# A nanobody against RNA polymerase sigma70 factor

Our target was RNA polymerase sigma70 factor from Streptomycetaceae.

Target sequence: MLVRRHGPVLLRLAEQLLGSAAEAEDAVQEALVSAWRRLPEFRREAAFGSWMYRIVTNRCLNVLRARRPLTPLEAVAEPAAPESTASPERAAVTGAAVHALHEALSGLSPEQRACWVLREFHDLSYEDIAKTVGISQQAVRGRIFRARRALTEAMAAWR

Starting nanobody, numbered sequentially along the chain: DVQLVESGGGLVQPGGSLRLSCAASGFTSSISKMGWFRQAPGKEREFIGAILIGINYIFYAVSEKGRFTISRDNSKNTLYLQMNSLRPEDTAVYYCAANLSPKRSSYLYDYWGQGTLVTVSS

All structures and outcomes here came from prediction rather than measurement, and real binding may differ.

## CDR2 and the surface around target Phe121

We began with tyrosine 57 to isoleucine in CDR2 and serine 106 to threonine in CDR3, a pair expected to hurt badly. The binder's Tyr57 had rested against target Ala97, Leu101 and Phe121, while Ser106 only grazed target Arg119 and Ser125. The mutant could not be placed reliably, so its contacts were unknown. Perhaps isoleucine covered that hydrophobic patch less well than a broad ring.

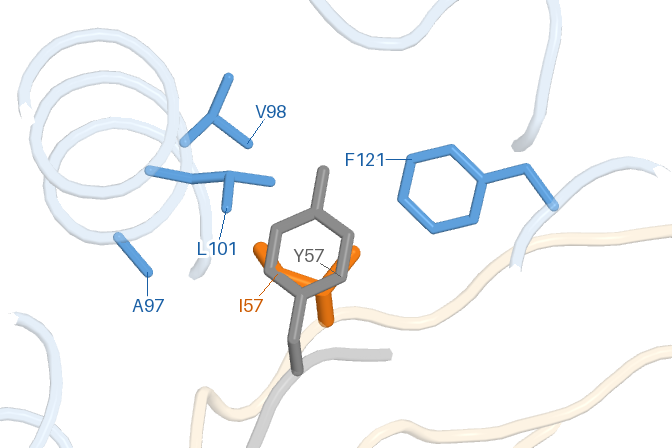
Tyrosine 57 to isoleucine, with the old side chain gray, the new one orange, and target Ala97, Val98, Leu101 and Phe121 blue. The close-ups each come from a single predicted structure, whose polar contacts are dashed; the description keeps to bonds found in a majority of the models.

Lysine 33 to aspartate in CDR1, phenylalanine 59 to arginine in CDR2 and serine 105 to glycine in CDR3 were also expected to hurt severely. Lys33 had formed a salt bridge with target Asp123 and a hydrogen bond to the backbone of target Glu120. Phe59 had leaned on target Phe121, and Ser105 had made little contact. No dependable complex emerged, but putting an acid beside acids and a charge against a hydrophobic ring were both plausible costs.

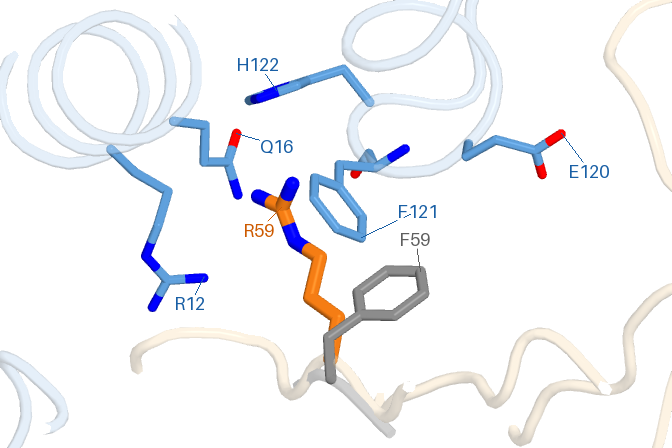
Phenylalanine 59 to arginine, overlaid on the earlier pose near target Glu120, Phe121 and His122.

The next mutant combined leucine 52 to valine with tyrosine 57 to leucine, and was expected to hurt greatly. In CDR2, Leu52 had nestled against target Trp116, Glu120 and Phe121, adjoining the patch under Tyr57. Shrinking both side chains may have left that surface underfilled, though the new placement was too uncertain to tell. The starting design remained the parent sequence.

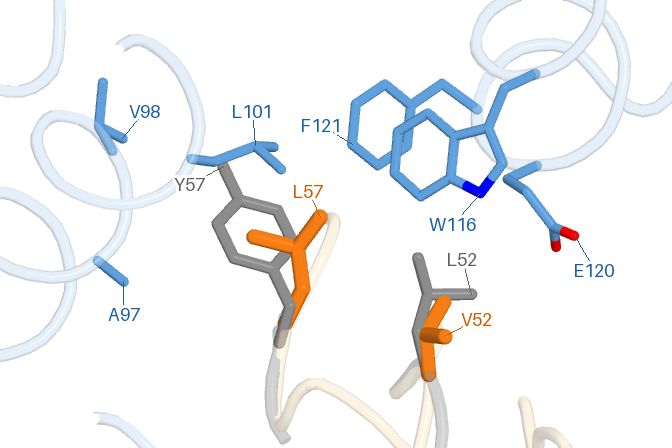
Leucine 52 to valine and tyrosine 57 to leucine, overlaid on the earlier pose by target Leu101, Trp116 and Phe121.

## CDR3 and the surface around target Arg119

Tyrosine 107 to glutamate with leucine 108 to proline was expected to help, and this mutant became the parent sequence. Position 107 kept its backbone hydrogen bond to target Arg119, and position 108 still lay against target Asp123. Elsewhere in the binder, Ser106 gained a backbone bond to that same arginine, and Asn56 lost its packing against target Arg159. Proline may have steadied the loop, or glutamate may have suited the nearby positive charge; their effects were not separated.

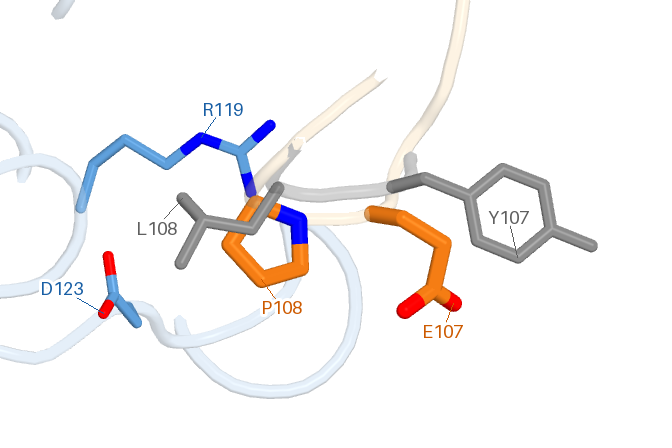
Tyrosine 107 to glutamate and leucine 108 to proline, beside target Arg119 and Asp123.

Then came proline 102 to phenylalanine, lysine 103 to glutamate and arginine 104 to serine. Together they were expected to help, and all three entered the parent sequence. Lys103 had held a positive charge close to target Arg119, whereas Glu103 formed salt bridges with target Arg119 and Arg148 and a hydrogen bond to Tyr126. Ser104 bonded through its backbone to target Arg141, which Arg104 had merely brushed. Phe102 found no consistent partner.

The binder's Ser106 also gained bonds to the target backbone at Tyr126 and Glu127, and its Tyr109 settled against target Asp123. Removing positive charge plausibly let the loop fit this arginine-rich surface more closely.

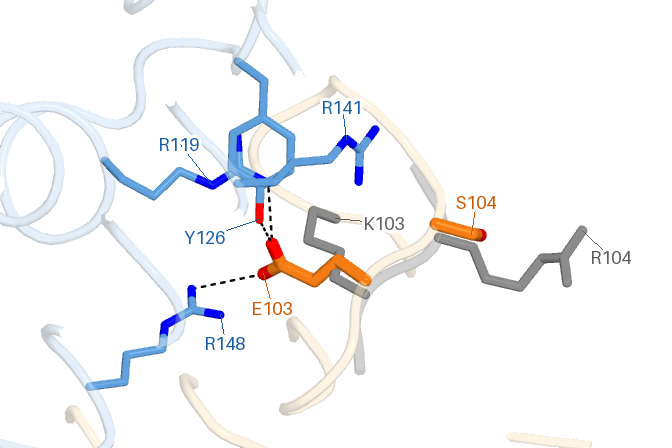
Lysine 103 to glutamate and arginine 104 to serine, among target Arg119, Tyr126, Arg141 and Arg148.

On that background, tyrosine 57 to leucine, serine 101 to proline and serine 106 to aspartate were expected to hurt. Tyr57 had covered target Ala97, Val98, Leu101 and Phe121, but leucine reached only Phe121. Asp106 lost the backbone-to-backbone bond with target Tyr126 and brought a negative charge near target Glu127. These costs apparently outweighed a new bond from the Pro101 backbone to target Arg148.

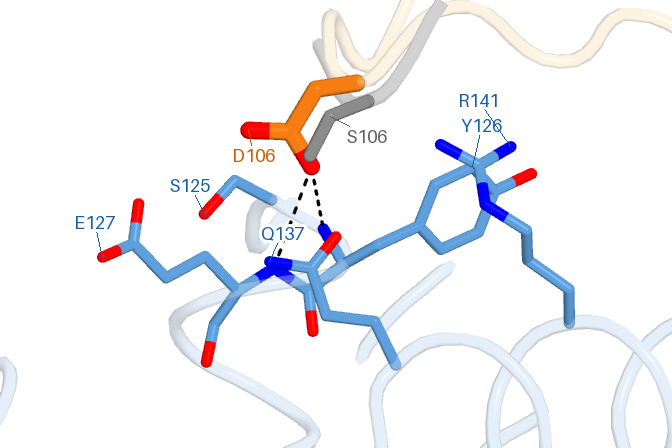
Serine 106 to aspartate, near target Ser125, Tyr126 and Glu127.

A mutant carrying phenylalanine 59 to histidine, serine 101 to tryptophan and proline 108 to tryptophan was expected to hurt a great deal. The binder shifted, with position 59 trading target Phe121 for Asp123 and position 108 trading Asp123 for Arg119. Trp101 lay on target Leu101 and Phe121, whereas serine had skimmed Arg148. The binder's Ser106 lost its bonds to target Tyr126 and Glu127, suggesting that the bulky rings had displaced the loop.

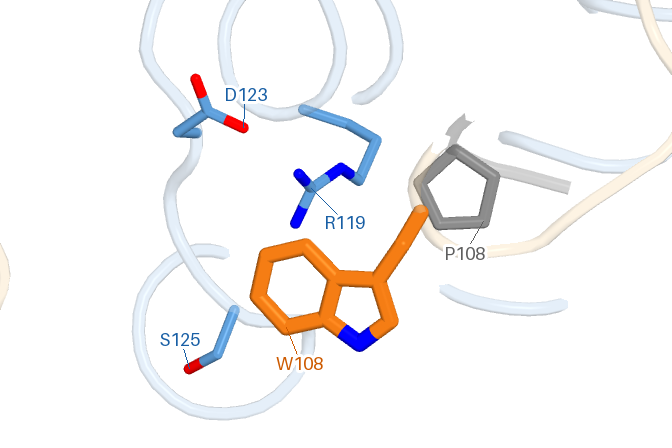
Proline 108 to tryptophan near target Arg119, Asp123 and Ser125, with the old binder overlaid on the new pose.

Tyrosine 57 to valine with serine 105 to glutamate was expected to make little difference, so the parent sequence stayed. In a shifted pose, Val57 retained only target Leu101. Glu105, replacing a loosely engaged serine, made a salt bridge to target Arg141 and hydrogen bonds to target Gln137 and the Tyr126 backbone. Meanwhile, Ser106 gave up its bonds to target Arg119 and Tyr126. The polar gains may have balanced the losses.

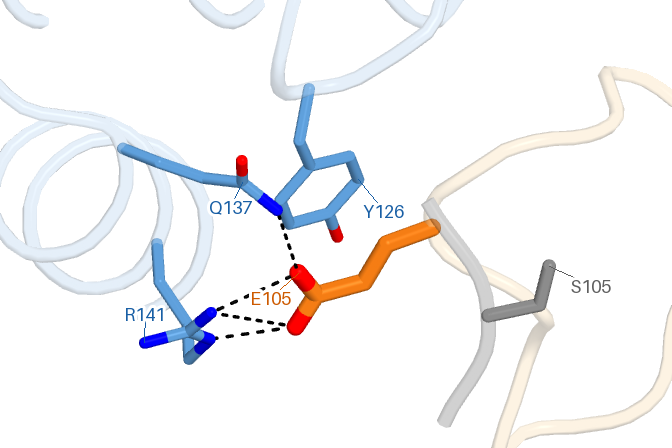
Serine 105 to glutamate, with target Tyr126, Gln137 and Arg141.

Asparagine 56 to serine and glutamate 103 to threonine were together expected neither to help nor to hurt, and were not kept. Position 56, in CDR2, stayed at the fringe near target Trp158. Thr103 lacked the salt bridges to target Arg119 and Arg148 but bonded through its backbone to Arg141. Those bridges therefore seemed dispensable, and avoiding a positive charge here may have mattered more.

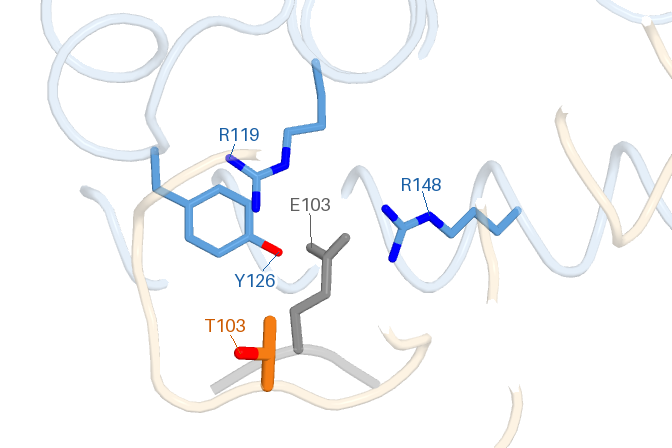
Glutamate 103 to threonine, near target Arg119, Tyr126 and Arg148.

## The target's Phe121 to Glu127 stretch

Asparagine 56 to histidine, serine 106 to histidine and proline 108 to tyrosine were expected to hurt heavily. His56 reached target Arg159, and Tyr108 spread from target Asp123 across Leu124 and Ser125. His106, however, lost all of serine's hydrogen bonds to target Arg119, Tyr126 and Glu127. Extra packing apparently could not replace a small residue fitted closely to the target's backbone.

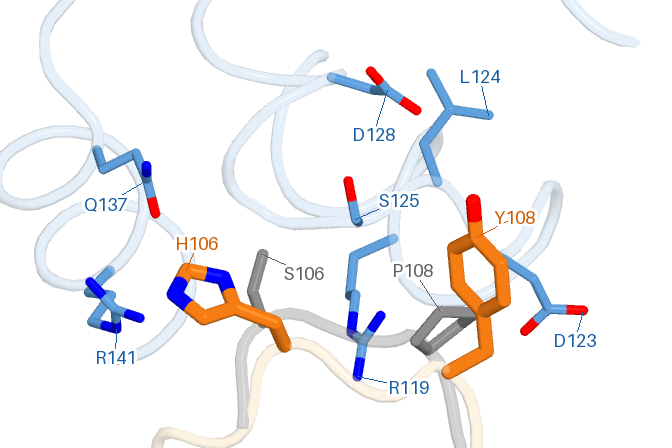
Serine 106 to histidine and proline 108 to tyrosine, by target Arg119, Asp123, Leu124 and Ser125.

With serine 32 to glutamine, phenylalanine 59 to isoleucine and glutamate 107 to tyrosine, the combined change was expected to hurt. In CDR1, Gln32 formed hydrogen bonds to target Glu120 and Arg148 that serine had lacked. Ile59 still met target Phe121, and Tyr107 kept the backbone bond to target Arg119. The contacts did not explain the setback.

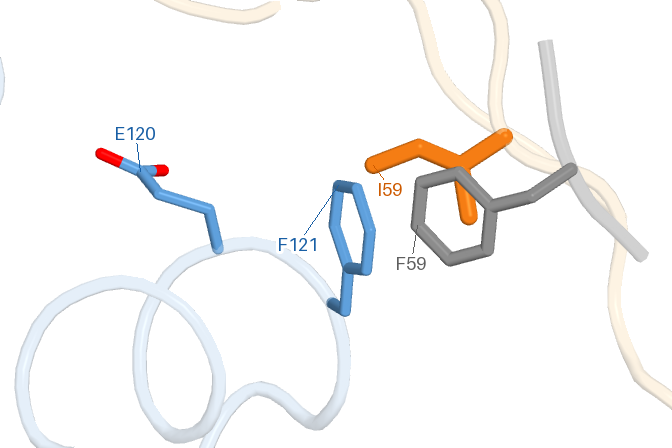
Phenylalanine 59 to isoleucine, beside target Glu120 and Phe121.

Three CDR3 mutations, serine 101 to methionine, serine 104 to asparagine and tyrosine 109 to proline, were expected to hurt severely. In the parent sequence, Ser101 had grazed target Arg148, the Ser104 backbone had bonded to target Arg141, and Tyr109 had rested on target Asp123. The mutant gave no trustworthy arrangement. Larger side chains or proline's restricted backbone may have distorted the loop.

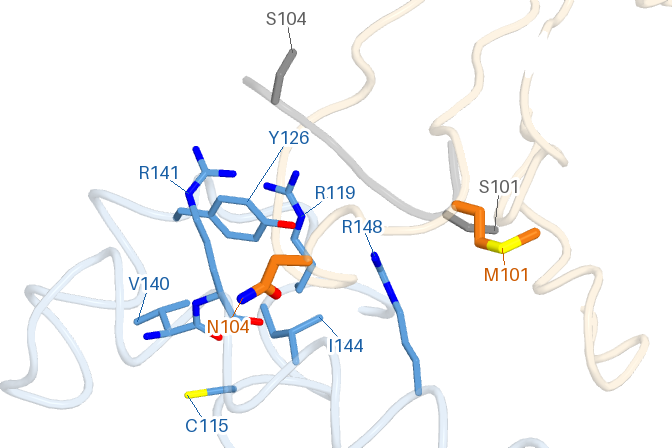
Serine 101 to methionine and serine 104 to asparagine, overlaid on the earlier pose near target Arg119, Arg141 and Arg148.

Changing asparagine 56 to isoleucine, serine 105 to isoleucine and serine 106 to isoleucine was expected to hurt badly too. Ile56 scarcely reached target Arg159, and neither CDR3 isoleucine held a lasting contact, so Ser106's hydrogen bonds were gone. Branched, nonpolar side chains probably suited this polar surface poorly.

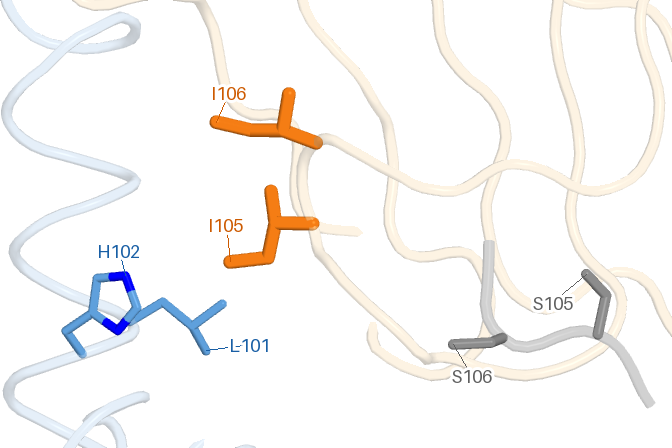
Serine 105 to isoleucine and serine 106 to isoleucine, with target Leu101 and His102 and the old binder overlaid on the new pose.

## CDR2 and the surface around target Trp116

Isoleucine 55 to tryptophan, glutamate 103 to aspartate and glutamate 107 to tyrosine were expected to hurt. Trp55 kept isoleucine's contacts with target Trp116, Leu151 and Met155 and added Leu101, but the binder's Leu52 lost target Glu120, and its Tyr57 lost target Ala97. The shorter Asp103 had no stable partner, while Tyr107 added contact with target Ser125. Crowding in CDR2 may have contributed, though the CDR3 mutations could equally have been responsible.

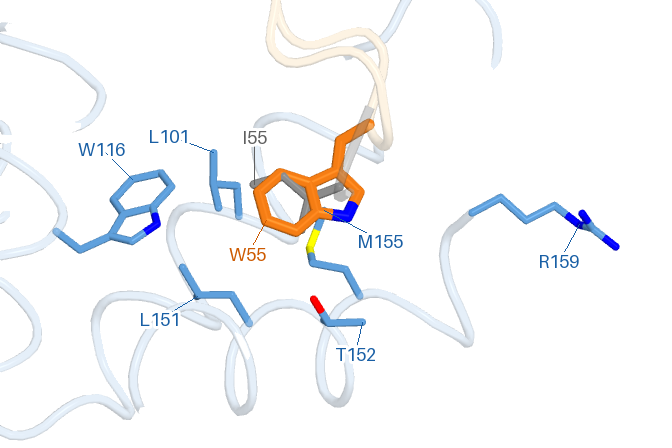
Isoleucine 55 to tryptophan, among target Leu101, Trp116, Leu151 and Met155.

The combination of leucine 52 to histidine, glutamate 103 to leucine and proline 108 to serine was expected to hurt greatly. The binder adopted a different pose. His52 met target Phe121 instead of Trp116 and Glu120, Leu103 exchanged glutamate's polar partners for target Thr152, and Ser108 lost touch with target Asp123. Disturbing both loops at once may have left too little to hold the earlier orientation.

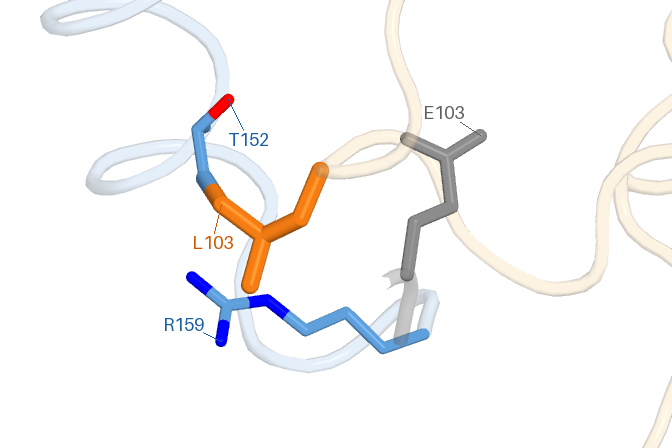
Glutamate 103 to leucine near target Thr152 and Arg159, with the old binder overlaid on the new pose.

## The whole interface

The best design carried proline 102 to phenylalanine, lysine 103 to glutamate, arginine 104 to serine, tyrosine 107 to glutamate and leucine 108 to proline. Together these were expected to help greatly relative to the start, and the interface was predicted with confidence.

Final sequence: DVQLVESGGGLVQPGGSLRLSCAASGFTSSISKMGWFRQAPGKEREFIGAILIGINYIFYAVSEKGRFTISRDNSKNTLYLQMNSLRPEDTAVYYCAANLSFESSSEPYDYWGQGTLVTVSS

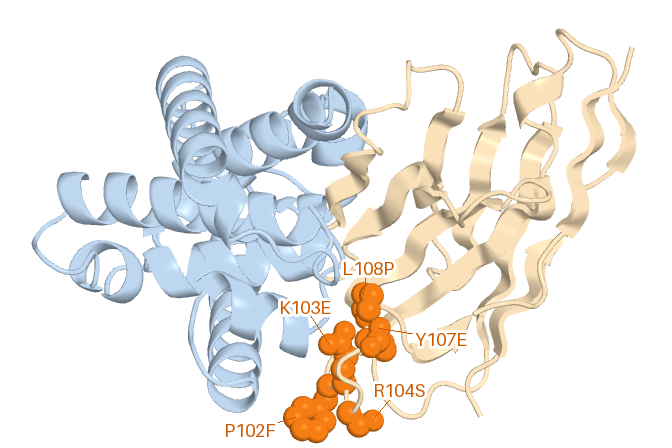
The final complex, with the target pale blue, the binder pale orange and side chains that differ from the start as orange spheres.

So what did this target want? In CDR2, the predictions favored hydrophobic side chains: Leu52 and Ile55 against target Trp116, and aromatic Tyr57 and Phe59 around target Phe121. A smaller residue at 57 broke even only alongside Glu105. In CDR1, they favored keeping a positive Lys33 opposite target Asp123.

In CDR3, they favored a loop without positive charges facing the target's arginines, with glutamate or threonine at 103 and serine at 104. A small, polar Ser106 tied the loop to the target's backbone, followed by Glu107 at target Arg119 and a compact Pro108 and aromatic Tyr109 at target Asp123.

Because the mutations came in groups, each preference remained an inference. On that footing, the predictions favored avoiding a charge reversal at 33, polar replacements at 52 and 59, bulky or acidic side chains at 106, and large rings at 108.